# Substitutions in a nanobody against an Hpt domain-containing protein

The target is an Hpt domain-containing protein from Gammaproteobacteria.

Target sequence: MSQSVDTDNLEMLKEVIGDDLIEILQAYLDTTPAIMMKIQSSLNMGDAASVQLNAHTLKGSSANIGATLLPDLSAQLESLAKAGDLSTQAESIYSSIIQEDRNVSLFLKTYIQQF

Starting nanobody, numbered sequentially like the target: QVQLQESGGGLVQAGGSLRLSCAASGGTRRILIMAWFRQAPGKAREFAAGINIIFGSTDYEDSVKGRFTISRDNAKNTMYLQMNSLKPEDTAVYYCAAIRIGGPLGFFDPDDYDYWGKGTQVTVSS

In silico complex, binder last:
């Protein structure tokens, strides 16, 4: 089964940096809802440049906490937006991003609680 | 206090290569992200390449992808930027920058960065 977050790497980092890992993961959880809202509003307005920018931001931030699928999905939306394509394919990719954002967020919240 | 020192800048002909180094000292265990920004004359300081020290992820500005490679030697607390196929438009002051643990997780916004080096000049001649 594909993992939403690279748990082996997180466990190794927990042993090395301890509770500092919590600060990193919590910063992701605190900032990602705003990025998701900006993607949604930009899609609603047909603002391809803003979709591209915020999808790129999500790609980077999710990669920076070890997410696996979410950076790839974000890159796909970024590429469509760069081409000016906010049609049905972009909507389908964004639906997948919403689901994967929920998966990553739930995993991280549970992971932090188990410290 | 984290201190960052760049080196490796200089003058090079178009098509040439340079390798920039950024040596970090001080509280380096608390560094999350290191990045290179560049500032061409009369322009804003712009993201070029970044690496997450903890998770190992990297990202690049579109105009440097495939030509620049960011890497880090953890044992030496040093970040490198290998710059190949240099073009005159790469001429800029290159800055090393870092974000501490607990800070923002994106690479691109210079306002997110806590620590900055003094910069090193890269000049690419025609």
């Amino acid at each position: 089964m594909s993992q939403s977050v690279d748990t082996d790497n997180l466990e190794m980092l927990k042993e090395v940096i301890g509770d500092d890992l919590i600060e990193i993961l919590q910063a992701y959880l605190d900032t990602t809802p705003a990025i998701m809202m900006k993607i949604q509003s930009s899609l609603n307005m047909g603002d391809a440049a803003s979709v591209q920018l915020n999808a790129h931001t999500l790609k980077g931030s999710s990669a920076n906490i070890g997410a696996t699928l979410l950076p790839d999905l974000s890159a796909q939306l970024e590429s469509l937006a760069k081409a000016g394509d906010l049609s049905t394919q972009a909507e389908s990719i964004y639906s997948s991003i919403i689901q994967e954002d929920r998966n990553v967020s739930l995993f991280l919240k549970t992971y932090i609680q188990q410290f | 206090q984290v201190q960052l020192q760049e080196s490796g800048g200089g003058l090079v002909q178009a098509g040439g290569s340079l390798r920039l180094s950024c040596a970090a000292s001080g509280g380096t265990r608390r560094i999350l992200i290191m990045a290179w920004f560049r500032q061409a004359p009369g322009k804003a300081r712009e993201f070029a390449a970044g690496i997450n020290i903890i998770f190992g992820s990297t990202d690049y500005e579109d105009s440097v992808k495939g030509r620049f490679t960011i890497s880090r030697d953890n044992a030496k607390n040093t970040m490198y930027l290998q710059m190949n196929s240099l073009k005159p438009e790469d001429t800029a002051v290159y800055y090393c920058a870092a974000i501490r643990i607990g800070g923002p997780l994106g690479f691109f916004d210079p306002d997110d960065y806590d620590y900055w080096g003094k910069g090193t000049q890269v000049t690419v001649s025609s």

All structures and binding changes here are computed predictions, unconfirmed by measurement.

## F107->G

Problem: Does F107->G in CDR3 leave predicted binding better or worse than in the template, the best design so far (here, the starting nanobody)?

Solution: Neither; predicted binding is about equal. Binder F107 rests against target N64, while glycine makes no lasting contact. Although a few other contacts shift, the ring appears dispensable. The template keeps F107.

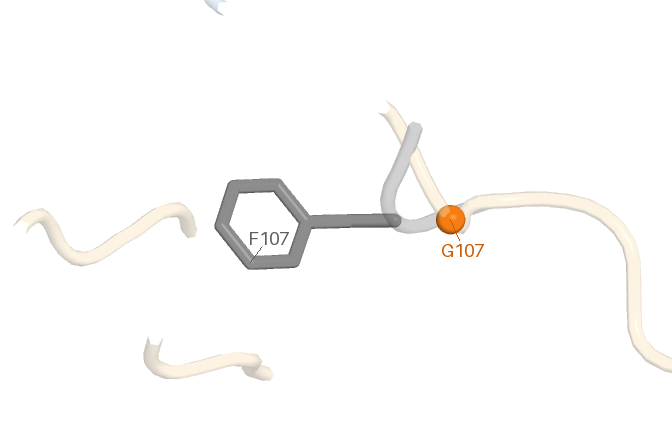
F107->G, with the old binder laid onto the new pose and no target residue near enough to draw; close-ups show old side chains gray, new ones orange and target residues blue. These views use one predicted model apiece and draw its polar contacts as dashes; the discussion ignores those that don't recur across predictions.

## L105->F and F108->Y

Problem: Do L105->F and F108->Y in CDR3 weaken or strengthen the modelled grip?

Solution: They weaken it. Binder F105 gains target I24 and A27 but leaves N64, losing a backbone hydrogen bond. Binder Y108 adds target L53 and a hydrogen bond to H56. Elsewhere, binder S57 loses its hydrogen bond to target N64, and binder D62 its salt bridge to target K82. These polar losses may outweigh the gains, and the template stays.

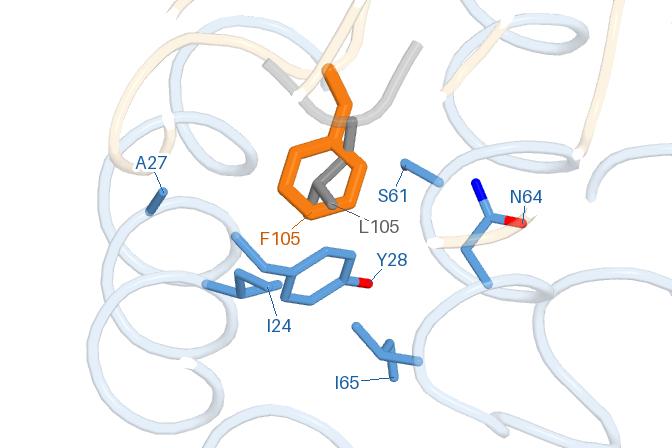
L105->F with target I24, A27, Y28, S61 and N64.

## I54->G and F55->E

Problem: The CDR2 design with I54->G and F55->E is predicted to bind better than the template. Agree or disagree?

Solution: Disagree; it is predicted to bind far worse. Binder I54 and F55 cover a hydrophobic patch that includes target L10, L13, I17, I24 and I65. The design cannot be placed reliably, plausibly because glycine removes packing and glutamate brings charge to an oily surface.

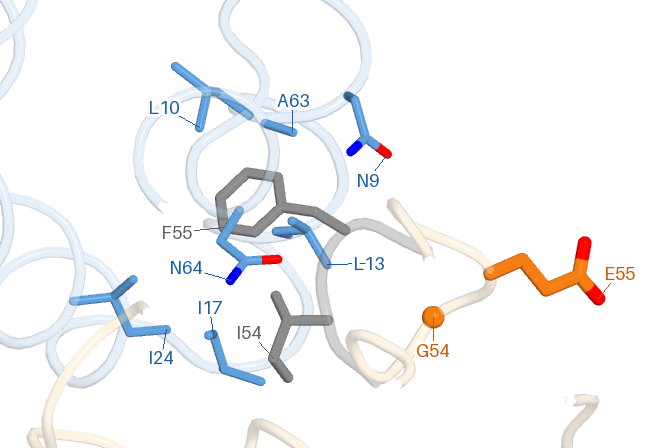
I54->G and F55->E, laid onto the earlier pose, with target L10, L13, I17 and I24.

## R30->H

Problem: With R30->H in CDR1, is predicted binding increased, decreased or unchanged?

Solution: Decreased. Binder R30 forms salt bridges with target D20 and E23, whereas histidine only grazes D20. It is probably too short, and too seldom charged, to serve this acidic pair. R30 stays.

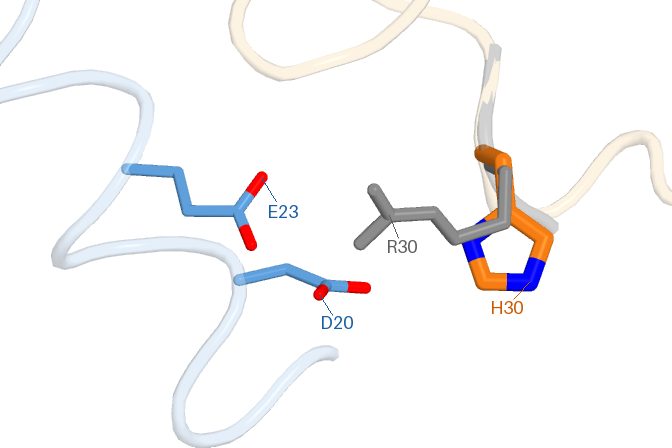
R30->H with target D20 and E23.

## N52->H and F55->L

Problem: Does the design with N52->H and F55->L in CDR2 gain or lose predicted affinity?

Solution: It loses a great deal. In the template, binder N52 hydrogen-bonds to both backbone and side chain of target N64, which binder F55 also touches. No dependable pose emerges for the design. Histidine may misalign those bonds and leucine may underfill the hydrophobic patch, but the effects cannot be separated.

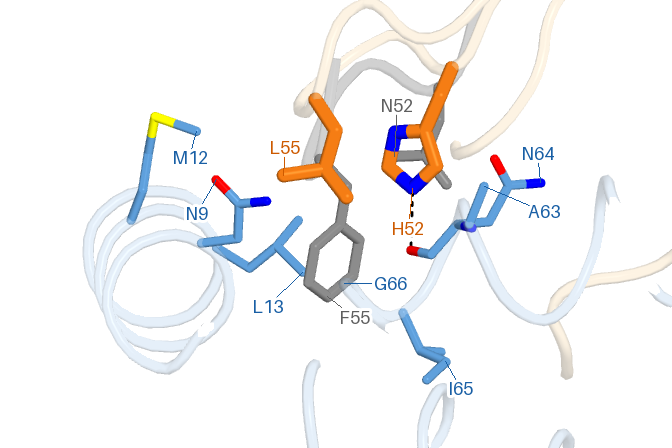
N52->H and F55->L with target L13, N64 and I65.

## L105->G

Problem: Does L105->G in CDR3 leave predicted binding better or worse?

Solution: Worse. Binder L105 lies against target Y28, S61 and N64, while glycine merely brushes N64 and loses the backbone hydrogen bond. Binder N52 also loses some of its hold on target N64, and binder I54 leaves target L13. The leucine seems to brace its neighbours as well as fill space.

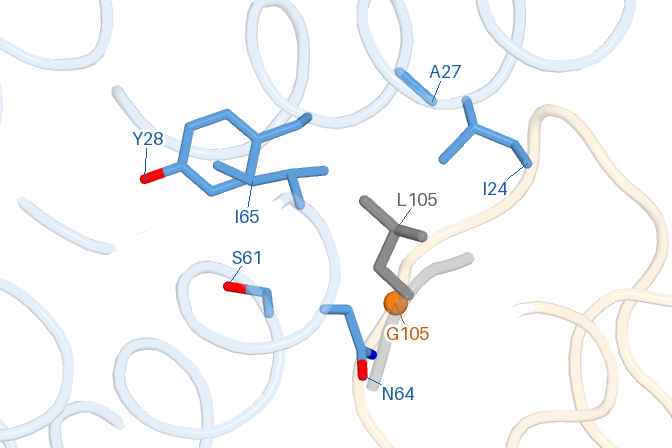
L105->G with target Y28, S61 and N64.

## F55->P

Problem: Does F55->P in CDR2 weaken or strengthen the modelled grip?

Solution: It weakens it severely, and this time position 55 alone is responsible. Binder F55 spans target L10, L13, N64, I65 and G66; with proline, no convincing complex is found. Proline probably cannot cover that surface and may also bend the loop.

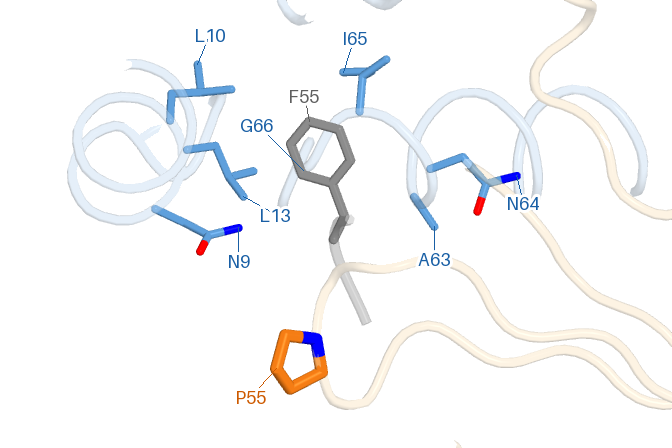
F55->P, laid onto the earlier pose, with target L10, L13, N64, I65 and G66.

## N52->L and D59->T

Problem: N52->L with D59->T in CDR2 improves predicted binding. Agree or disagree?

Solution: Disagree; predicted binding is far worse. Binder N52 and D59 hydrogen-bond to target N64 and H56, respectively. Leucine's side chain cannot make such bonds, and threonine is shorter than aspartate and uncharged. The new pose is uncertain, so either substitution could be at fault.

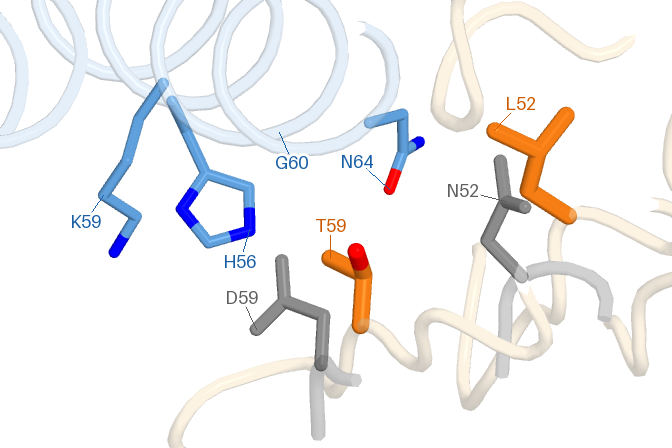
N52->L and D59->T with target H56, K59, G60 and N64.

## I54->V and F55->W

Problem: With I54->V and F55->W in CDR2, is predicted binding increased, decreased or unchanged?

Solution: Decreased. Binder V54 keeps target L13 but gives up I17 and I24. Binder W55 reaches target L21 and I24 but leaves L13. Both residues remain hydrophobic, which suggests that shape matters here too.

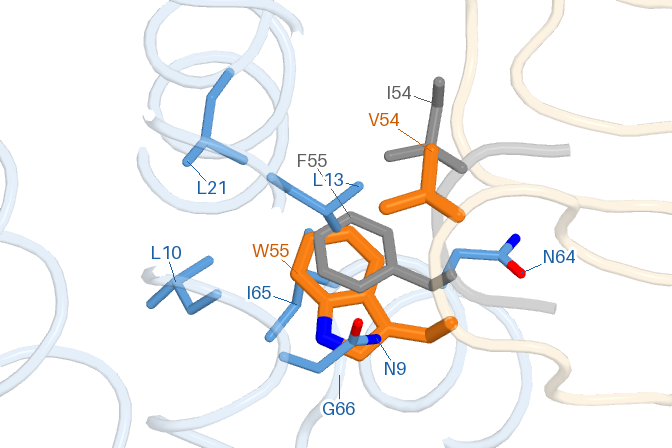
I54->V and F55->W with target L10, L13, L21 and I65.

## F55->H

Problem: Does the F55->H design gain or lose predicted affinity?

Solution: It loses heavily. Binder F55 sits among target L10, L13 and I65, but the histidine design finds no trustworthy placement. A flat ring is apparently not enough: histidine is likely too small and polar for this patch.

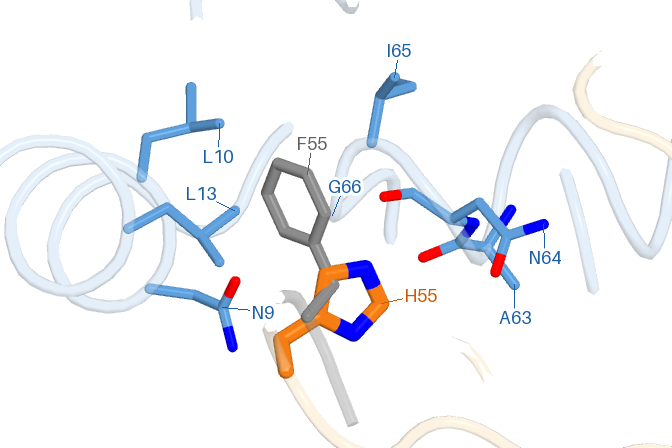
F55->H with target L10, L13, N64 and I65.

## R30->P and I101->F

Problem: Do R30->P in CDR1 and I101->F in CDR3 leave predicted binding better or worse?

Solution: Far worse. Proline cannot replace the salt bridges from binder R30 to target D20 and E23, and phenylalanine may crowd the spot where binder I101 meets target D20 and I24. With the pose unresolved and the substitutions paired, the cause remains open.

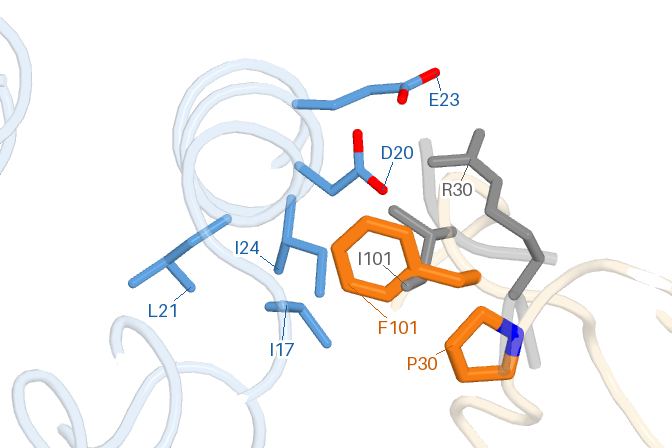
R30->P and I101->F with target D20, E23 and I24.

## L32->P

Problem: Does L32->P in CDR1 weaken or strengthen the modelled grip?

Solution: It weakens it greatly. Binder L32 touches only target I24, yet the proline design cannot be positioned with confidence. So small a contact hardly explains the loss. More likely, proline's constrained backbone and missing amide hydrogen distort the loop.

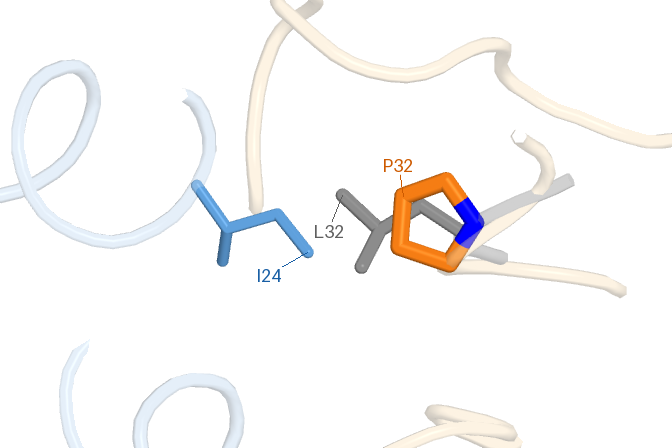
L32->P with target I24.

## I101->V and F107->L

Problem: The CDR3 design with I101->V and F107->L is predicted to bind better. Agree or disagree?

Solution: Disagree; it is predicted to bind far worse, and no clear pose emerges. Binder I101 meets target D20 and I24, and binder F107 meets target N64. Since glycine is tolerated at 107, suspicion falls on the shorter V101, though L107 could cause trouble of its own. The starting nanobody is still the template.

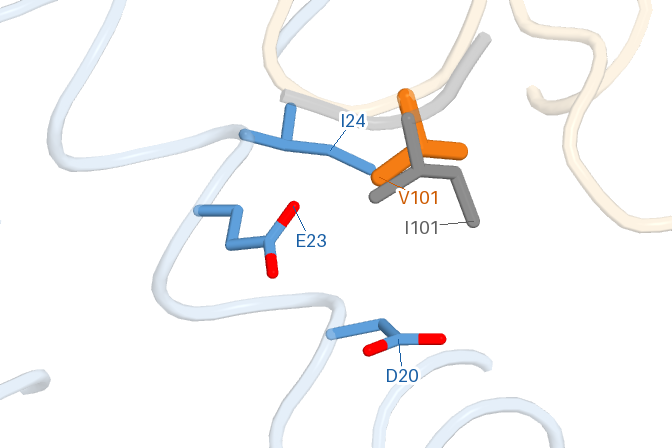
I101->V with target D20, E23 and I24.

## I99->T and D109->N

Problem: With I99->T and D109->N in CDR3, is predicted binding increased, decreased or unchanged?

Solution: Increased, and both enter the template. Neither position contacts the target steadily, before or after. Elsewhere, binder F55 gains target L21 and I24, binder F108 gains target T57, and binder L105 loses its packing against target N64. The loop may settle differently, but the contacts give no direct explanation and neither substitution can be credited alone.

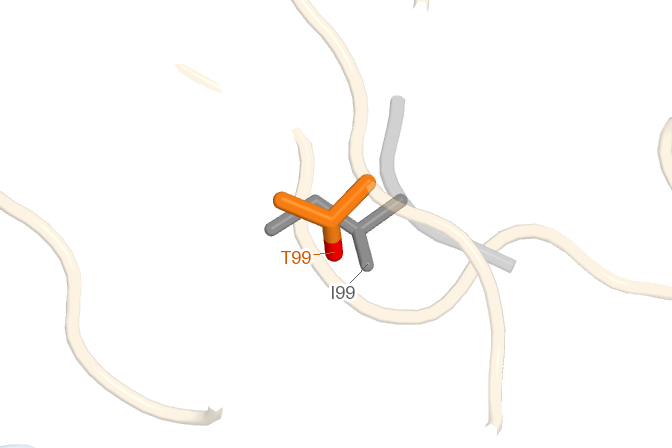
I99->T, with no target residue near enough to draw.

## S57->P

Problem: Does the design with S57->P in CDR2 gain or lose predicted affinity?

Solution: It gains, and P57 joins the template. Binder S57 touches target A63 and hydrogen-bonds to N64; proline keeps only the A63 contact. The contacts alone do not explain the gain, but proline may hold the loop in a suitable shape.

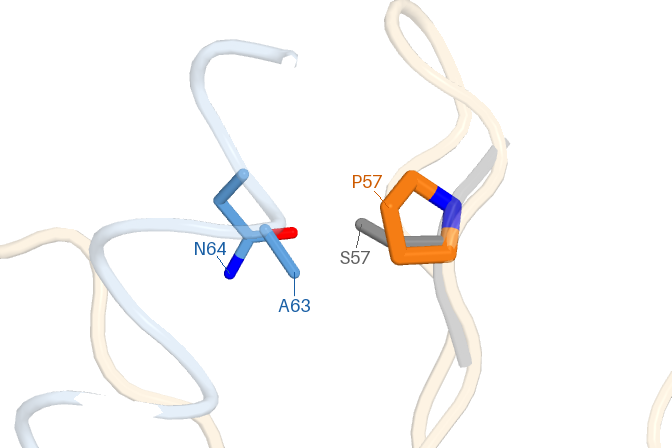
S57->P with target A63 and N64.

## I33->Q and I54->F

Problem: Do I33->Q in CDR1 and I54->F in CDR2 leave predicted binding better or worse?

Solution: Far worse. Binder Q33 turns a faint contact with target N64 into a hydrogen bond, and binder F54 keeps target L13 and I17. However, binder F55 loses target L21, I24 and G66. A bulkier neighbour may displace that ring, although Q33 could contribute. Neither substitution is kept.

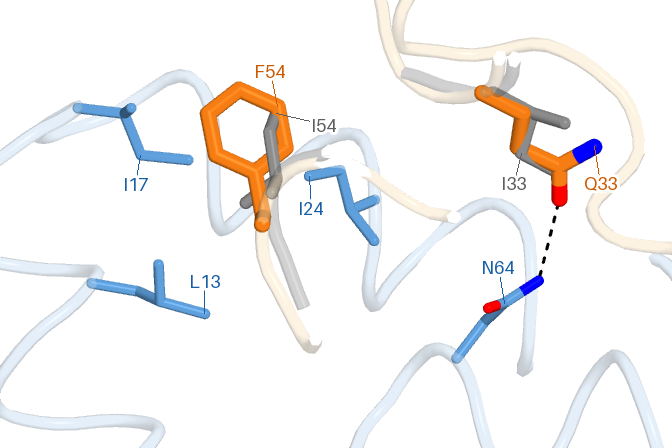
I33->Q and I54->F with target L13, I17, I24 and N64.

## L32->N

Problem: Does L32->N in CDR1 weaken or strengthen the modelled grip?

Solution: It strengthens it, and N32 is carried forward. Binder L32 leans on target I24 while asparagine only skims it, so contacts do not account for the gain. Leucine is evidently not required, which supports a backbone explanation for L32->P.

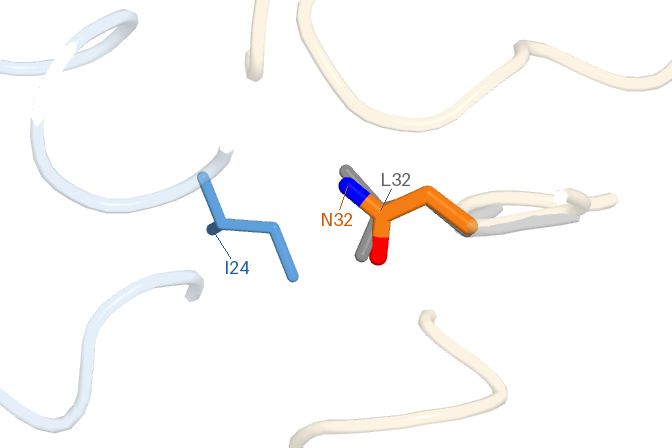
L32->N with target I24.

## What the target wants from a binder

The best design combines L32->N, S57->P, I99->T and D109->N. It is predicted to bind far better than the starting nanobody, with a confidently modelled interface.

Final sequence: QVQLQESGGGLVQAGGSLRLSCAASGGTRRINIMAWFRQAPGKAREFAAGINIIFGPTDYEDSVKGRFTISRDNAKNTMYLQMNSLKPEDTAVYYCAATRIGGPLGFFNPDDYDYWGKGTQVTVSS

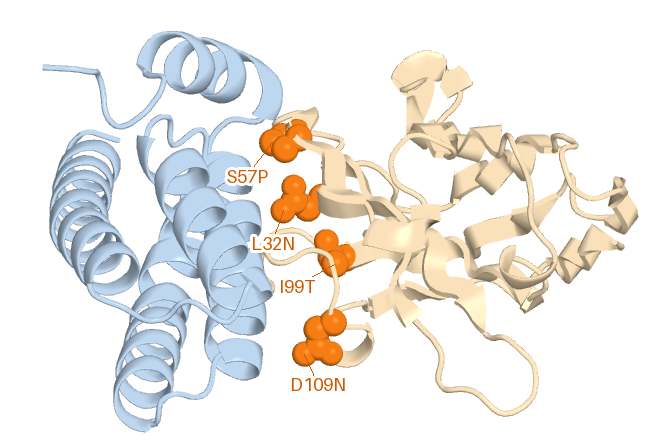
The final complex, with the target pale blue, the binder pale orange and side chains that differ from the start as orange spheres.

The predictions favor closely fitted hydrophobic side chains against the target's helices. The clearest case is binder F55, which with I54 covers target L10, L13, I17, L21, I24 and I65. In CDR3, they favor keeping I101 beside target I24, L105 against target Y28 and S61, and F108 against target L53, H56 and T57. The ring of binder F107 appears optional.

Around this core, they favor a long positive side chain, binder R30, facing target D20 and E23. The best design also keeps hydrogen bonds from binder N52 and the L105 backbone to target N64, a hydrogen bond from binder D59 to target H56, and a salt bridge from framework D62 to target K82. Positions 52, 54, 59, 101 and 108 of the binder change only alongside another substitution, so their individual needs are less certain.

The predictions argue against small or polar residues at binder position 55, histidine at 30, glycine at 105 and proline at 32, and every design that resizes I54 or I101 fares worse. They favor leaving the core intact and adjusting the loops around it, with asparagine at 32, proline at 57, and T99 together with N109.